# Mutating a minibinder against an Imm63 family immunity protein

The target was an Imm63 family immunity protein from Burkholderiaceae, or possibly one domain of it.

Target sequence: MIEATAIQDQIYKLGNRAAIPKDLLLLRTVSVGDGTPHLELKNGEFHYVIAERGLEFSRRKTTDLDNFLYWFFEAICSRFSFEYELHHRIVGQDPRRIAFAKRIELMNLINPTWAAKAQDDISSILVSSPYNDDV

Its binding site combined a helical face, including Ser78, Arg79, Phe82 and Leu86, with strands carrying Ile50, Glu52, Leu55 and Phe57, and with neighbouring loops. The starting binder had 63 residues in four helices.

Starting sequence: FSFETLKQMVKGIIKDGDYELLIHVLRKELTEEEMREIAREILAEGGLEPTVRRILEFRLKPR

Structure prediction before any mutation:
């Protein structure tokens, strides 16, 4: 059974590749109560749980540590990319162009296989919601 | 940012299915007044998947 401290050490190593501050890489193993995702280790599964003040909003399960780490880093990269776009907004351009490009850049620094997976997810979003620069 | 711009940002996050970013923005990137007004308007428009609806309804509950 892998220990939470070993997972935390791996998260620090991976996040350092993209220069993510350590305080944003802290793996929570109990609910903080503010919507910050946390890990629950149950029955050989990694649970990625989002809850606030005792109310569970979402729970994703996997037996594959790599998949859990993908979820962990995808969420962090999504937030950084949102913040990046806010400060680099281009008038007359769909903001997702900048945000998605930044997300892929960060994911590629962390793990190129995850960057490819994130690109596939973005492509799926764009099928149903194409870029619209007529903003 | 204008109210409508902020509302469209939140709606975009909802459309992407990004629950963590949604919660973060509602908690940290909006004033209390902006957050409540946006949540009320999006809920009133309807058509929300259950998890998103629960997140927005939670924002409107008293502390």

All structures and binding effects described here were computed, and none was measured experimentally. Each candidate was made from, and compared with, the parent sequence, meaning the best design up to that point. All mutations were in the binder.

## G12A

Gly12, in the binder's first helix, had no stable contact with the target. For the G12A variant, binding probably improved, and it became the parent sequence. Ala12 rested against target Phe82 and Pro95, while binder Thr5 and Gln8 engaged target Arg89. The added methyl group plausibly both filled a gap and steadied the helix.

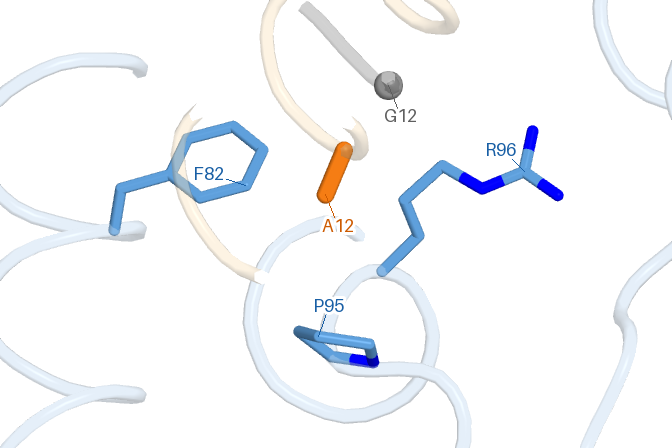
G12A beside target Phe82, Pro95 and Arg96, with the old side chain gray, the new one orange and target residues blue. The close-ups each come from a single predicted structure, whose polar contacts are dashed; the description keeps to bonds found in a majority of the models.

## E20A and R40Q

Glu20, in the second helix, lay against target Pro37, whereas Arg40, in the third, made no lasting contact. Given both mutations, the model expected improved binding, and both were carried forward. Ala20 touched target Pro37 and Ile50, while Gln40 stayed off the interface. Removing a charge from a nonpolar patch may have helped, although neither mutation was tested alone.

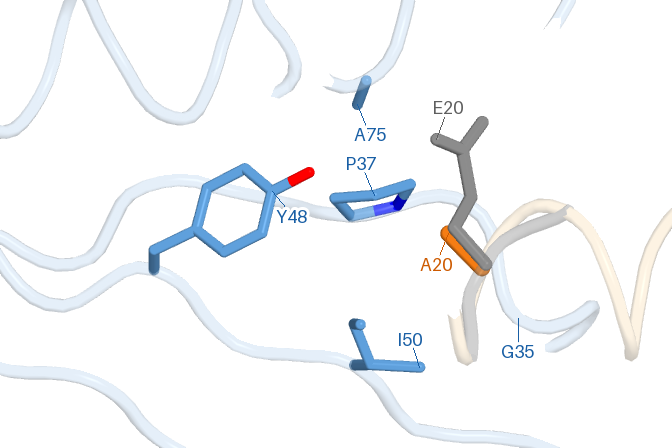
E20A with target Gly35, Pro37, Ile50 and nearby residues.

## Q8H, I23V, P62I and R63Y

Gln8 hydrogen-bonded to target Arg89, Ile23 contacted target Gly35 and Phe57, and Pro62 and Arg63 lay near target Arg53. Owing to these mutations, the modelled complex weakened. His8 met target Val135 instead, Val23 retained only Phe57, and the last two residues disengaged. The lost hydrogen bond and reduced packing could each have contributed.

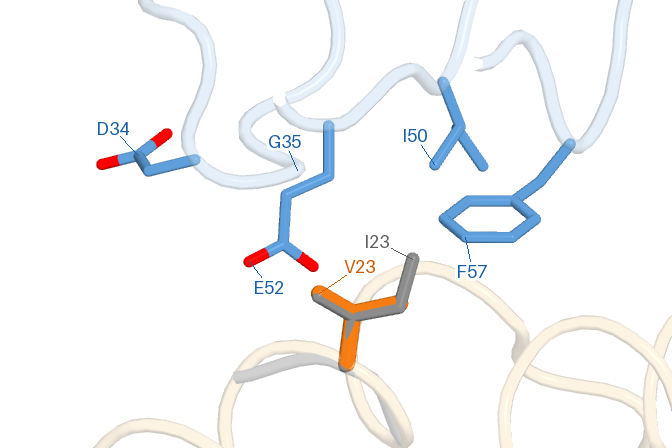
I23V with target Gly35, Glu52, Phe57 and nearby residues.

## D16T

Asp16, in the first helix, touched target Phe82 and Phe100 and formed a salt bridge with Arg103, but sat near the like-charged Glu74. For the D16T variant, predicted binding persisted essentially unchanged, so the parent sequence was retained. Thr16 kept both aromatic contacts and reached target Arg96. Relief from repulsion may have offset the lost salt bridge.

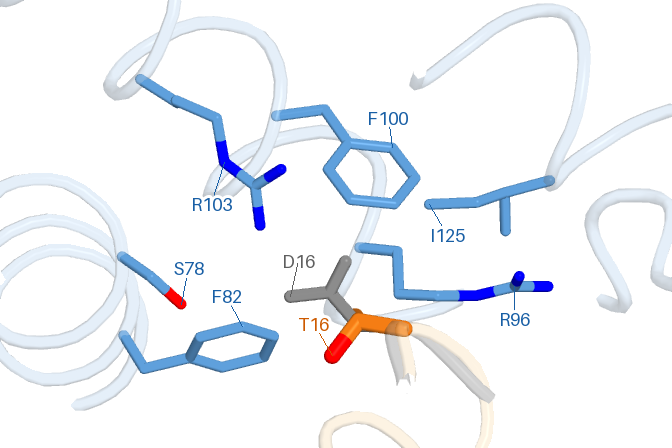
D16T among target Phe82, Arg96, Phe100 and Arg103.

## A12M, D16W, D18E and R54W

Ala12 touched target Phe82, Pro95 and Arg96, and Asp16 paired with Arg103. Asp18 hydrogen-bonded to target Ser78, and Arg54, in the fourth helix, to the backbone of target Glu56. Given these mutations, the model expected greatly diminished binding. The salt bridge and both hydrogen bonds disappeared, and neither Met12 nor Trp16 touched Phe82. Their combined bulk may have displaced the first helix.

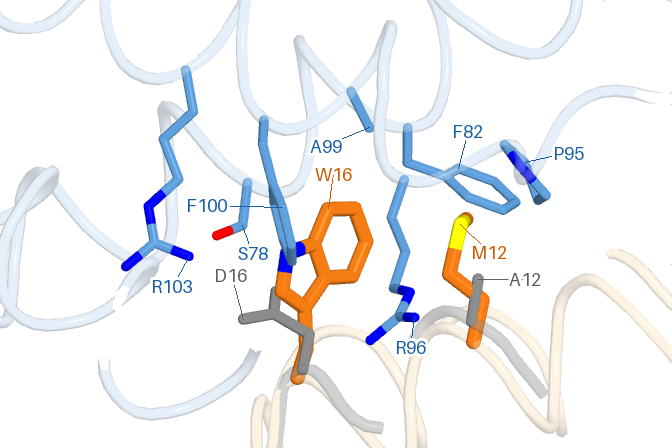
D16W and A12M with target Phe82, Pro95, Arg96 and Phe100.

## D16N

This candidate swapped the carboxylate of Asp16, which paired with target Arg103, for an amide. The modelled complex stayed about as stable as before, and the mutation was not adopted. Asn16 contacted target Phe100 and Ile125, again suggesting that the salt bridge was dispensable.

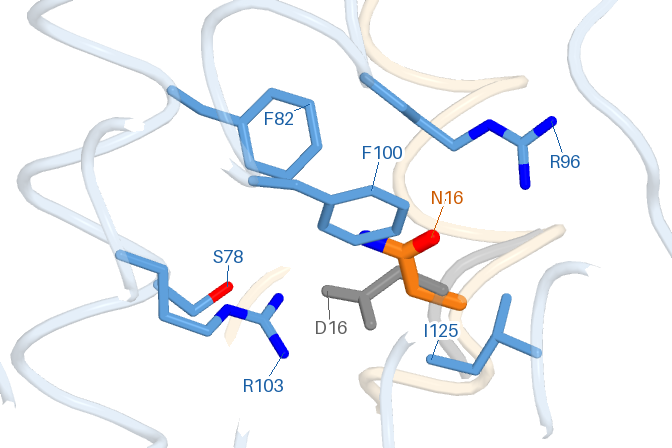
D16N with target Phe100, Arg103 and Ile125.

## M9W, A12L, K15Y and D16M

In the first helix, Met9 touched target Leu86, Ala12 and Asp16 adjoined Phe82, and Lys15 faced the like-charged Arg96. For this variant, binding probably remained about the same, and the parent sequence stood. Trp9, Leu12 and Met16 all contacted Phe82, and Tyr15 hydrogen-bonded to target Arg96 and Ser129. Larger side chains could apparently fit here, though without net benefit.

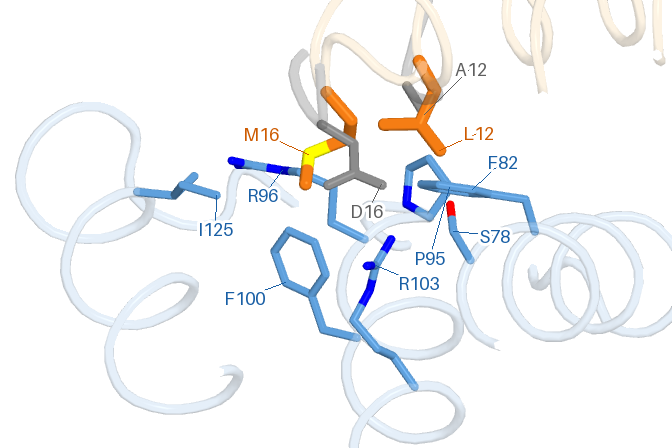
D16M and A12L with target Phe82, Pro95, Phe100 and Ile125.

## A12T, T51Y, R54K and R63L

Ala12 sat against target Phe82, Pro95 and Arg96, Thr51 and Arg54 against Phe57, and Arg63 against Arg53. Given these mutations, the model expected much poorer binding. Tyr51 and Lys54 preserved their predecessors' contacts and Leu63 grazed Arg53, but Thr12 kept only Arg96, and binder Thr5 lost target Arg89. A polar, β-branched residue may have unsettled the first helix, although its effect was not isolated.

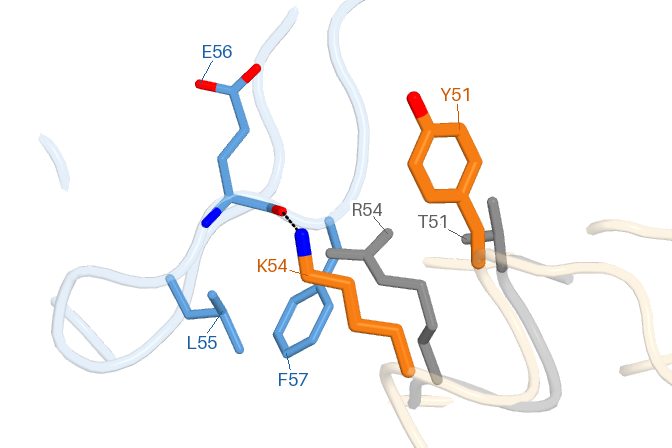
R54K and T51Y beside target Leu55, Glu56 and Phe57.

## I13A, I23P, H24D and F58M

Ile13 contacted target Phe82, Ile23 met Gly35 and Phe57, His24 hydrogen-bonded to Arg79, and Phe58 covered Glu52, Arg53, Leu55 and Phe57. Owing to these mutations, the predicted complex weakened severely, and the binder could not be placed reliably. With no contacts to interpret, the helix-breaking proline and the smaller side chain at position 13 remained only suspects.

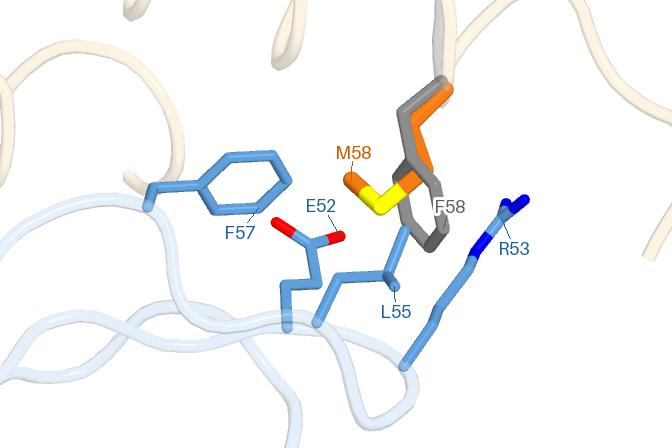
F58M with target Glu52, Arg53, Leu55 and Phe57.

## K28D and F58L

Lys28 had no persistent target contact, while Phe58 lay across the target's strands. For this variant, predicted binding was largely unchanged, and neither mutation was kept. Asp28 stayed clear, and Leu58 touched the same residues as phenylalanine had, suggesting that an aromatic ring was unnecessary.

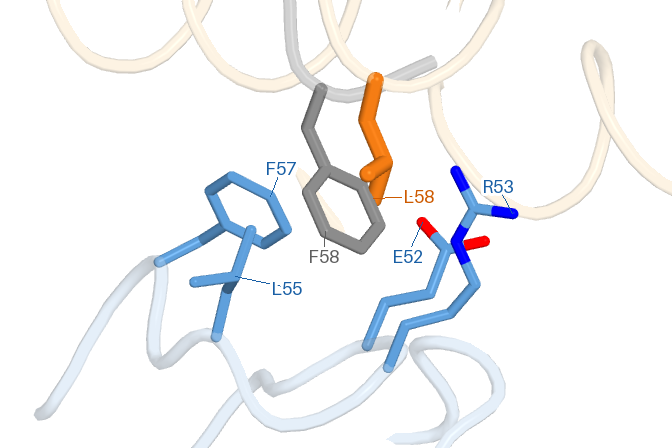
F58L against target Glu52, Arg53, Leu55 and Phe57.

## F1R, Q8R, M9I and R59Y

Phe1 touched target Leu86 and His87, Gln8 bonded to Arg89, Met9 met Leu86, and Arg59 formed a salt bridge with Glu52. Given these mutations, the model expected diminished binding. Ile9 added target Pro95 and Tyr59 hydrogen-bonded to Glu52, but Arg1 disengaged and Arg8 faced the positive Arg89. Lost packing and poorer charge matching probably outweighed the gains.

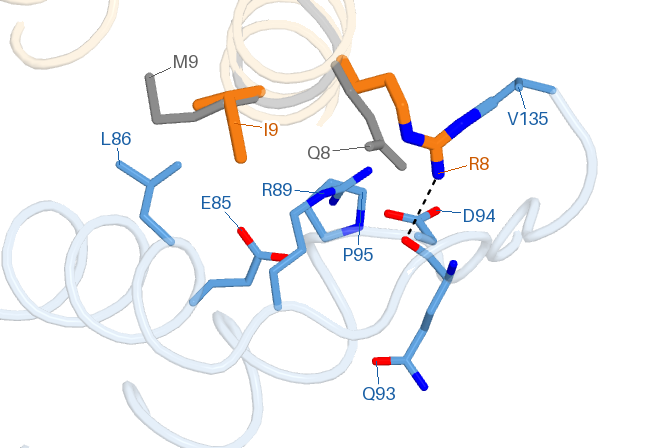
Q8R and M9I with target Leu86, Arg89, Gln93 and Pro95.

## H24Q

His24, in the second helix, leaned on target Arg79 and hydrogen-bonded to it. With H24Q, the modelled complex held much as before, and the parent sequence was retained. Gln24 only brushed target Asp34, Thr36 and Arg79, so the hydrogen bond seemed to contribute little.

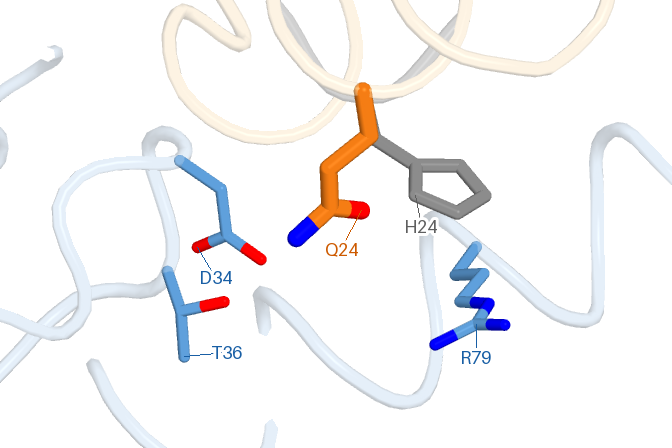
H24Q with target Asp34, Thr36 and Arg79.

## A39V and F58L

Ala39, in the third helix, lay off the interface, and Phe58 covered the strands around target Leu55. For this variant, binding probably stayed level, and it was set aside. Val39 made no stable contact, while Leu58 again reproduced the packing of phenylalanine.

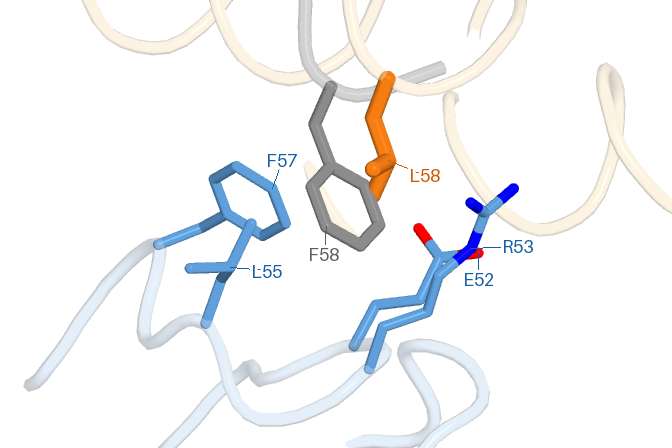
F58L with target Glu52, Arg53, Leu55 and Phe57.

## D16Q

Asp16, positioned between target Phe82, Phe100 and Arg103, was replaced by a longer amide. Given D16Q, the model expected diminished binding. Gln16 hydrogen-bonded to target Ser78 and Arg103, while binder Ala12 lost target Pro95. The contacts did not explain the decline, since D16N had lost that same packing without a predicted penalty.

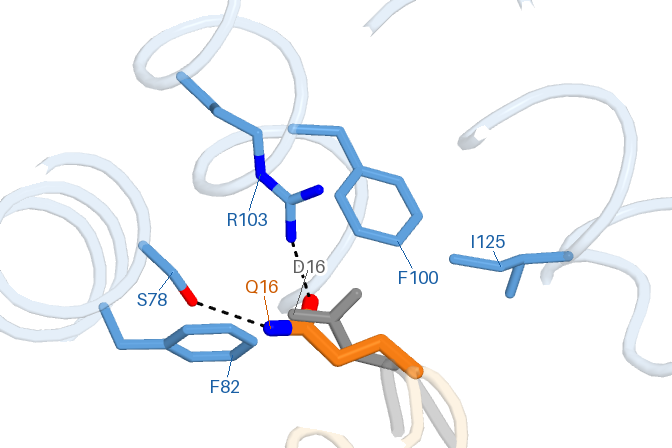
D16Q with target Ser78, Phe82, Phe100 and Arg103.

## F58H

Phe58 presented a nonpolar ring to target Glu52, Arg53, Leu55 and Phe57. With F58H, the predicted complex remained about as strong, and the mutation was not adopted. His58 kept that packing and added hydrogen bonds to Glu52 and Arg53, perhaps compensating for the loss of binder Arg59's salt bridge with Glu52.

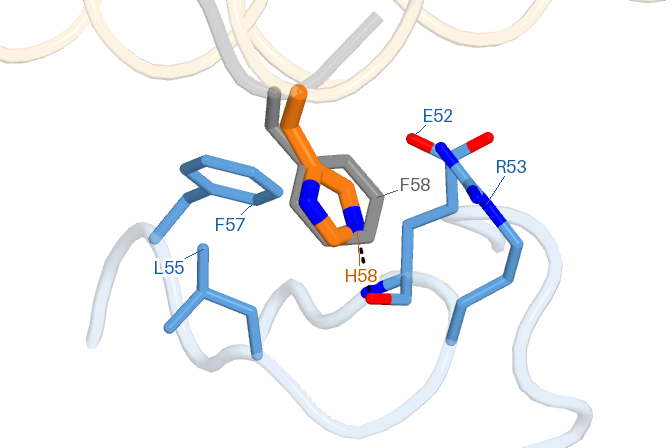
F58H against target Glu52, Arg53, Leu55 and Phe57.

## A12V, K15N, Y19F and L21M

Ala12 touched target Phe82, Pro95 and Arg96, Lys15 faced Arg96, Tyr19 met Ser58, and Leu21 contacted Arg79 and Phe82. For this variant, binding probably deteriorated. Phe19 and Met21 preserved those contacts and Asn15 hydrogen-bonded to target Arg96 and Ser129, but Val12 lost Pro95. As with threonine, β-branching at position 12 was a possible but unproven cause.

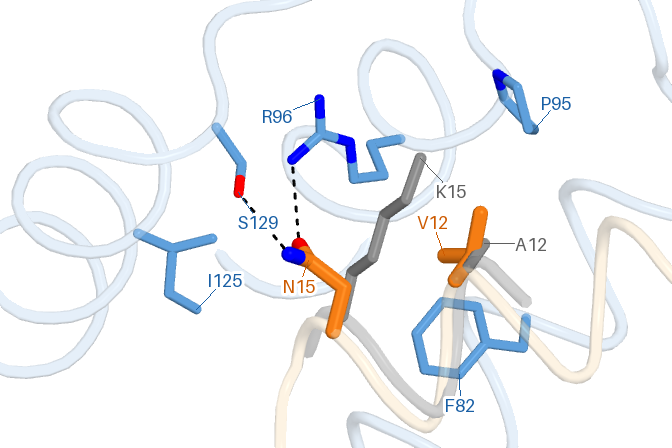
A12V and K15N with target Phe82, Pro95, Arg96 and Ser129.

## I23S and R54S

Ile23 and Arg54 both rested on target Phe57, and Arg54 also bonded to the backbone of Glu56. Given the two serines, the model expected sharply diminished binding. Ser23 exchanged its packing for a hydrogen bond to target Glu52, which lost its salt bridge with binder Arg27. Ser54 still touched Phe57 but lacked the backbone bond. Both side chains were probably too short to enclose that ring.

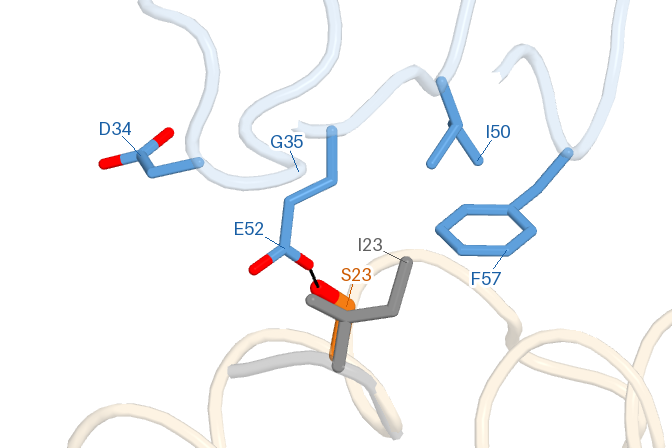
I23S with target Gly35, Glu52, Phe57 and nearby residues.

## T5D, Q8I, M9R and R53K

Thr5 and Gln8 hydrogen-bonded to target Arg89, Met9 touched Leu86, and the binder's own Arg53 had no lasting contact. Owing to these mutations, the modelled complex strengthened, and the candidate became the parent sequence. Asp5 formed a salt bridge with Arg89, and Ile8 lay against Arg89 and Pro95. Arg9 kept Leu86, paired with target Glu83 and bonded to the backbone of Phe82, while Lys53 stayed clear. Complementary charges around a nonpolar contact offered a likely explanation, though no single mutation could be credited.

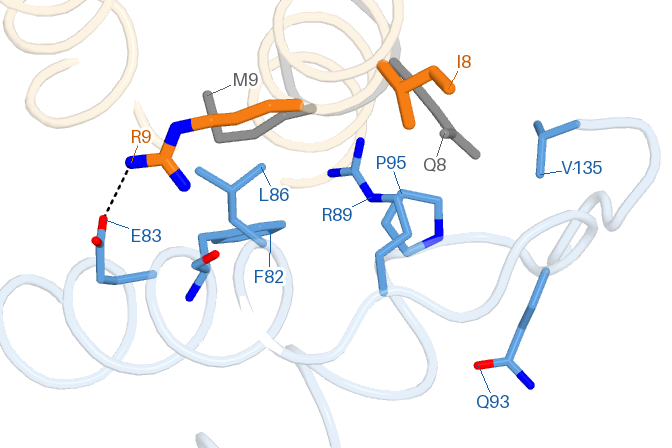
M9R and Q8I with target Glu83, Leu86, Arg89 and Pro95.

## D18Y and F58H

Asp18, in a loop, hydrogen-bonded to target Ser78, and Phe58 covered the strands. For this variant, binding probably deteriorated. Tyr18 traded that bond for others to target Glu74 and Arg103, and His58 again bonded to Glu52 and Arg53. Because F58H alone had appeared neutral in the previous parent sequence, the bulky tyrosine was the likelier cause.

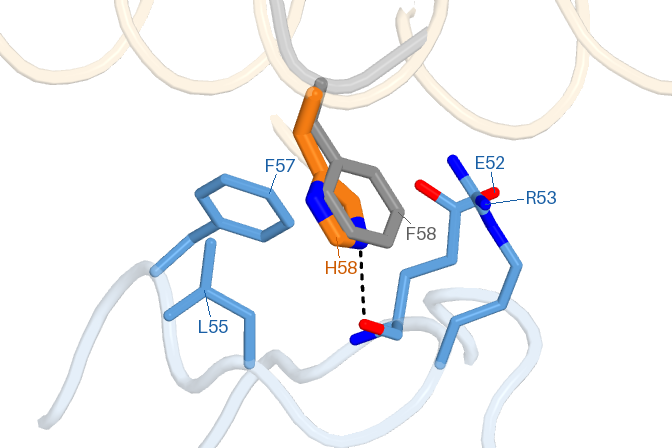
F58H beside target Glu52, Arg53, Leu55 and Phe57.

## The final design and what the target favored

The best design carried T5D, Q8I, M9R, G12A, E20A, R40Q and R53K. Its interface was modelled with confidence, and its predicted binding was far better than that of the starting design.

Final sequence: FSFEDLKIRVKAIIKDGDYALLIHVLRKELTEEEMREIAQEILAEGGLEPTVKRILEFRLKPR

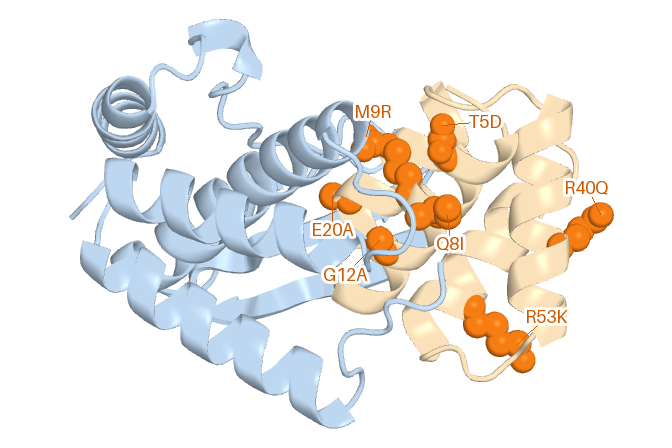
The final complex, with the target pale blue, the binder pale orange and side chains that differ from the start as orange spheres.

On the target's helical face, the predictions favored alanine at binder position 12, beside target Pro95, with Ile13 and Leu21 on Phe82 and Phe1 on Leu86. They also favored, as a group, an acid at position 5 for target Arg89, a nonpolar residue at 8, and arginine at 9 for target Glu83. Position 16 accepted aspartate, asparagine or threonine, and Asp18 supplied a hydrogen bond to target Ser78.

On the strands, the predictions favored a small, uncharged residue at binder position 20 near target Pro37 and Ile50, isoleucine at 23 against Phe57, and a long, basic residue at 54 reaching the Glu56 backbone. Binder Arg27 and Arg59 complemented target Glu52, while position 58 accepted phenylalanine, leucine or histidine.

The predictions disfavored glutamine at position 16. Less certainly, because these changes came in combinations, they disfavored β-branching at 12, larger residues at 18, smaller residues or proline at 23, and positive charge facing target Arg89. Additional hydrogen bonds alone did not reliably improve predicted binding.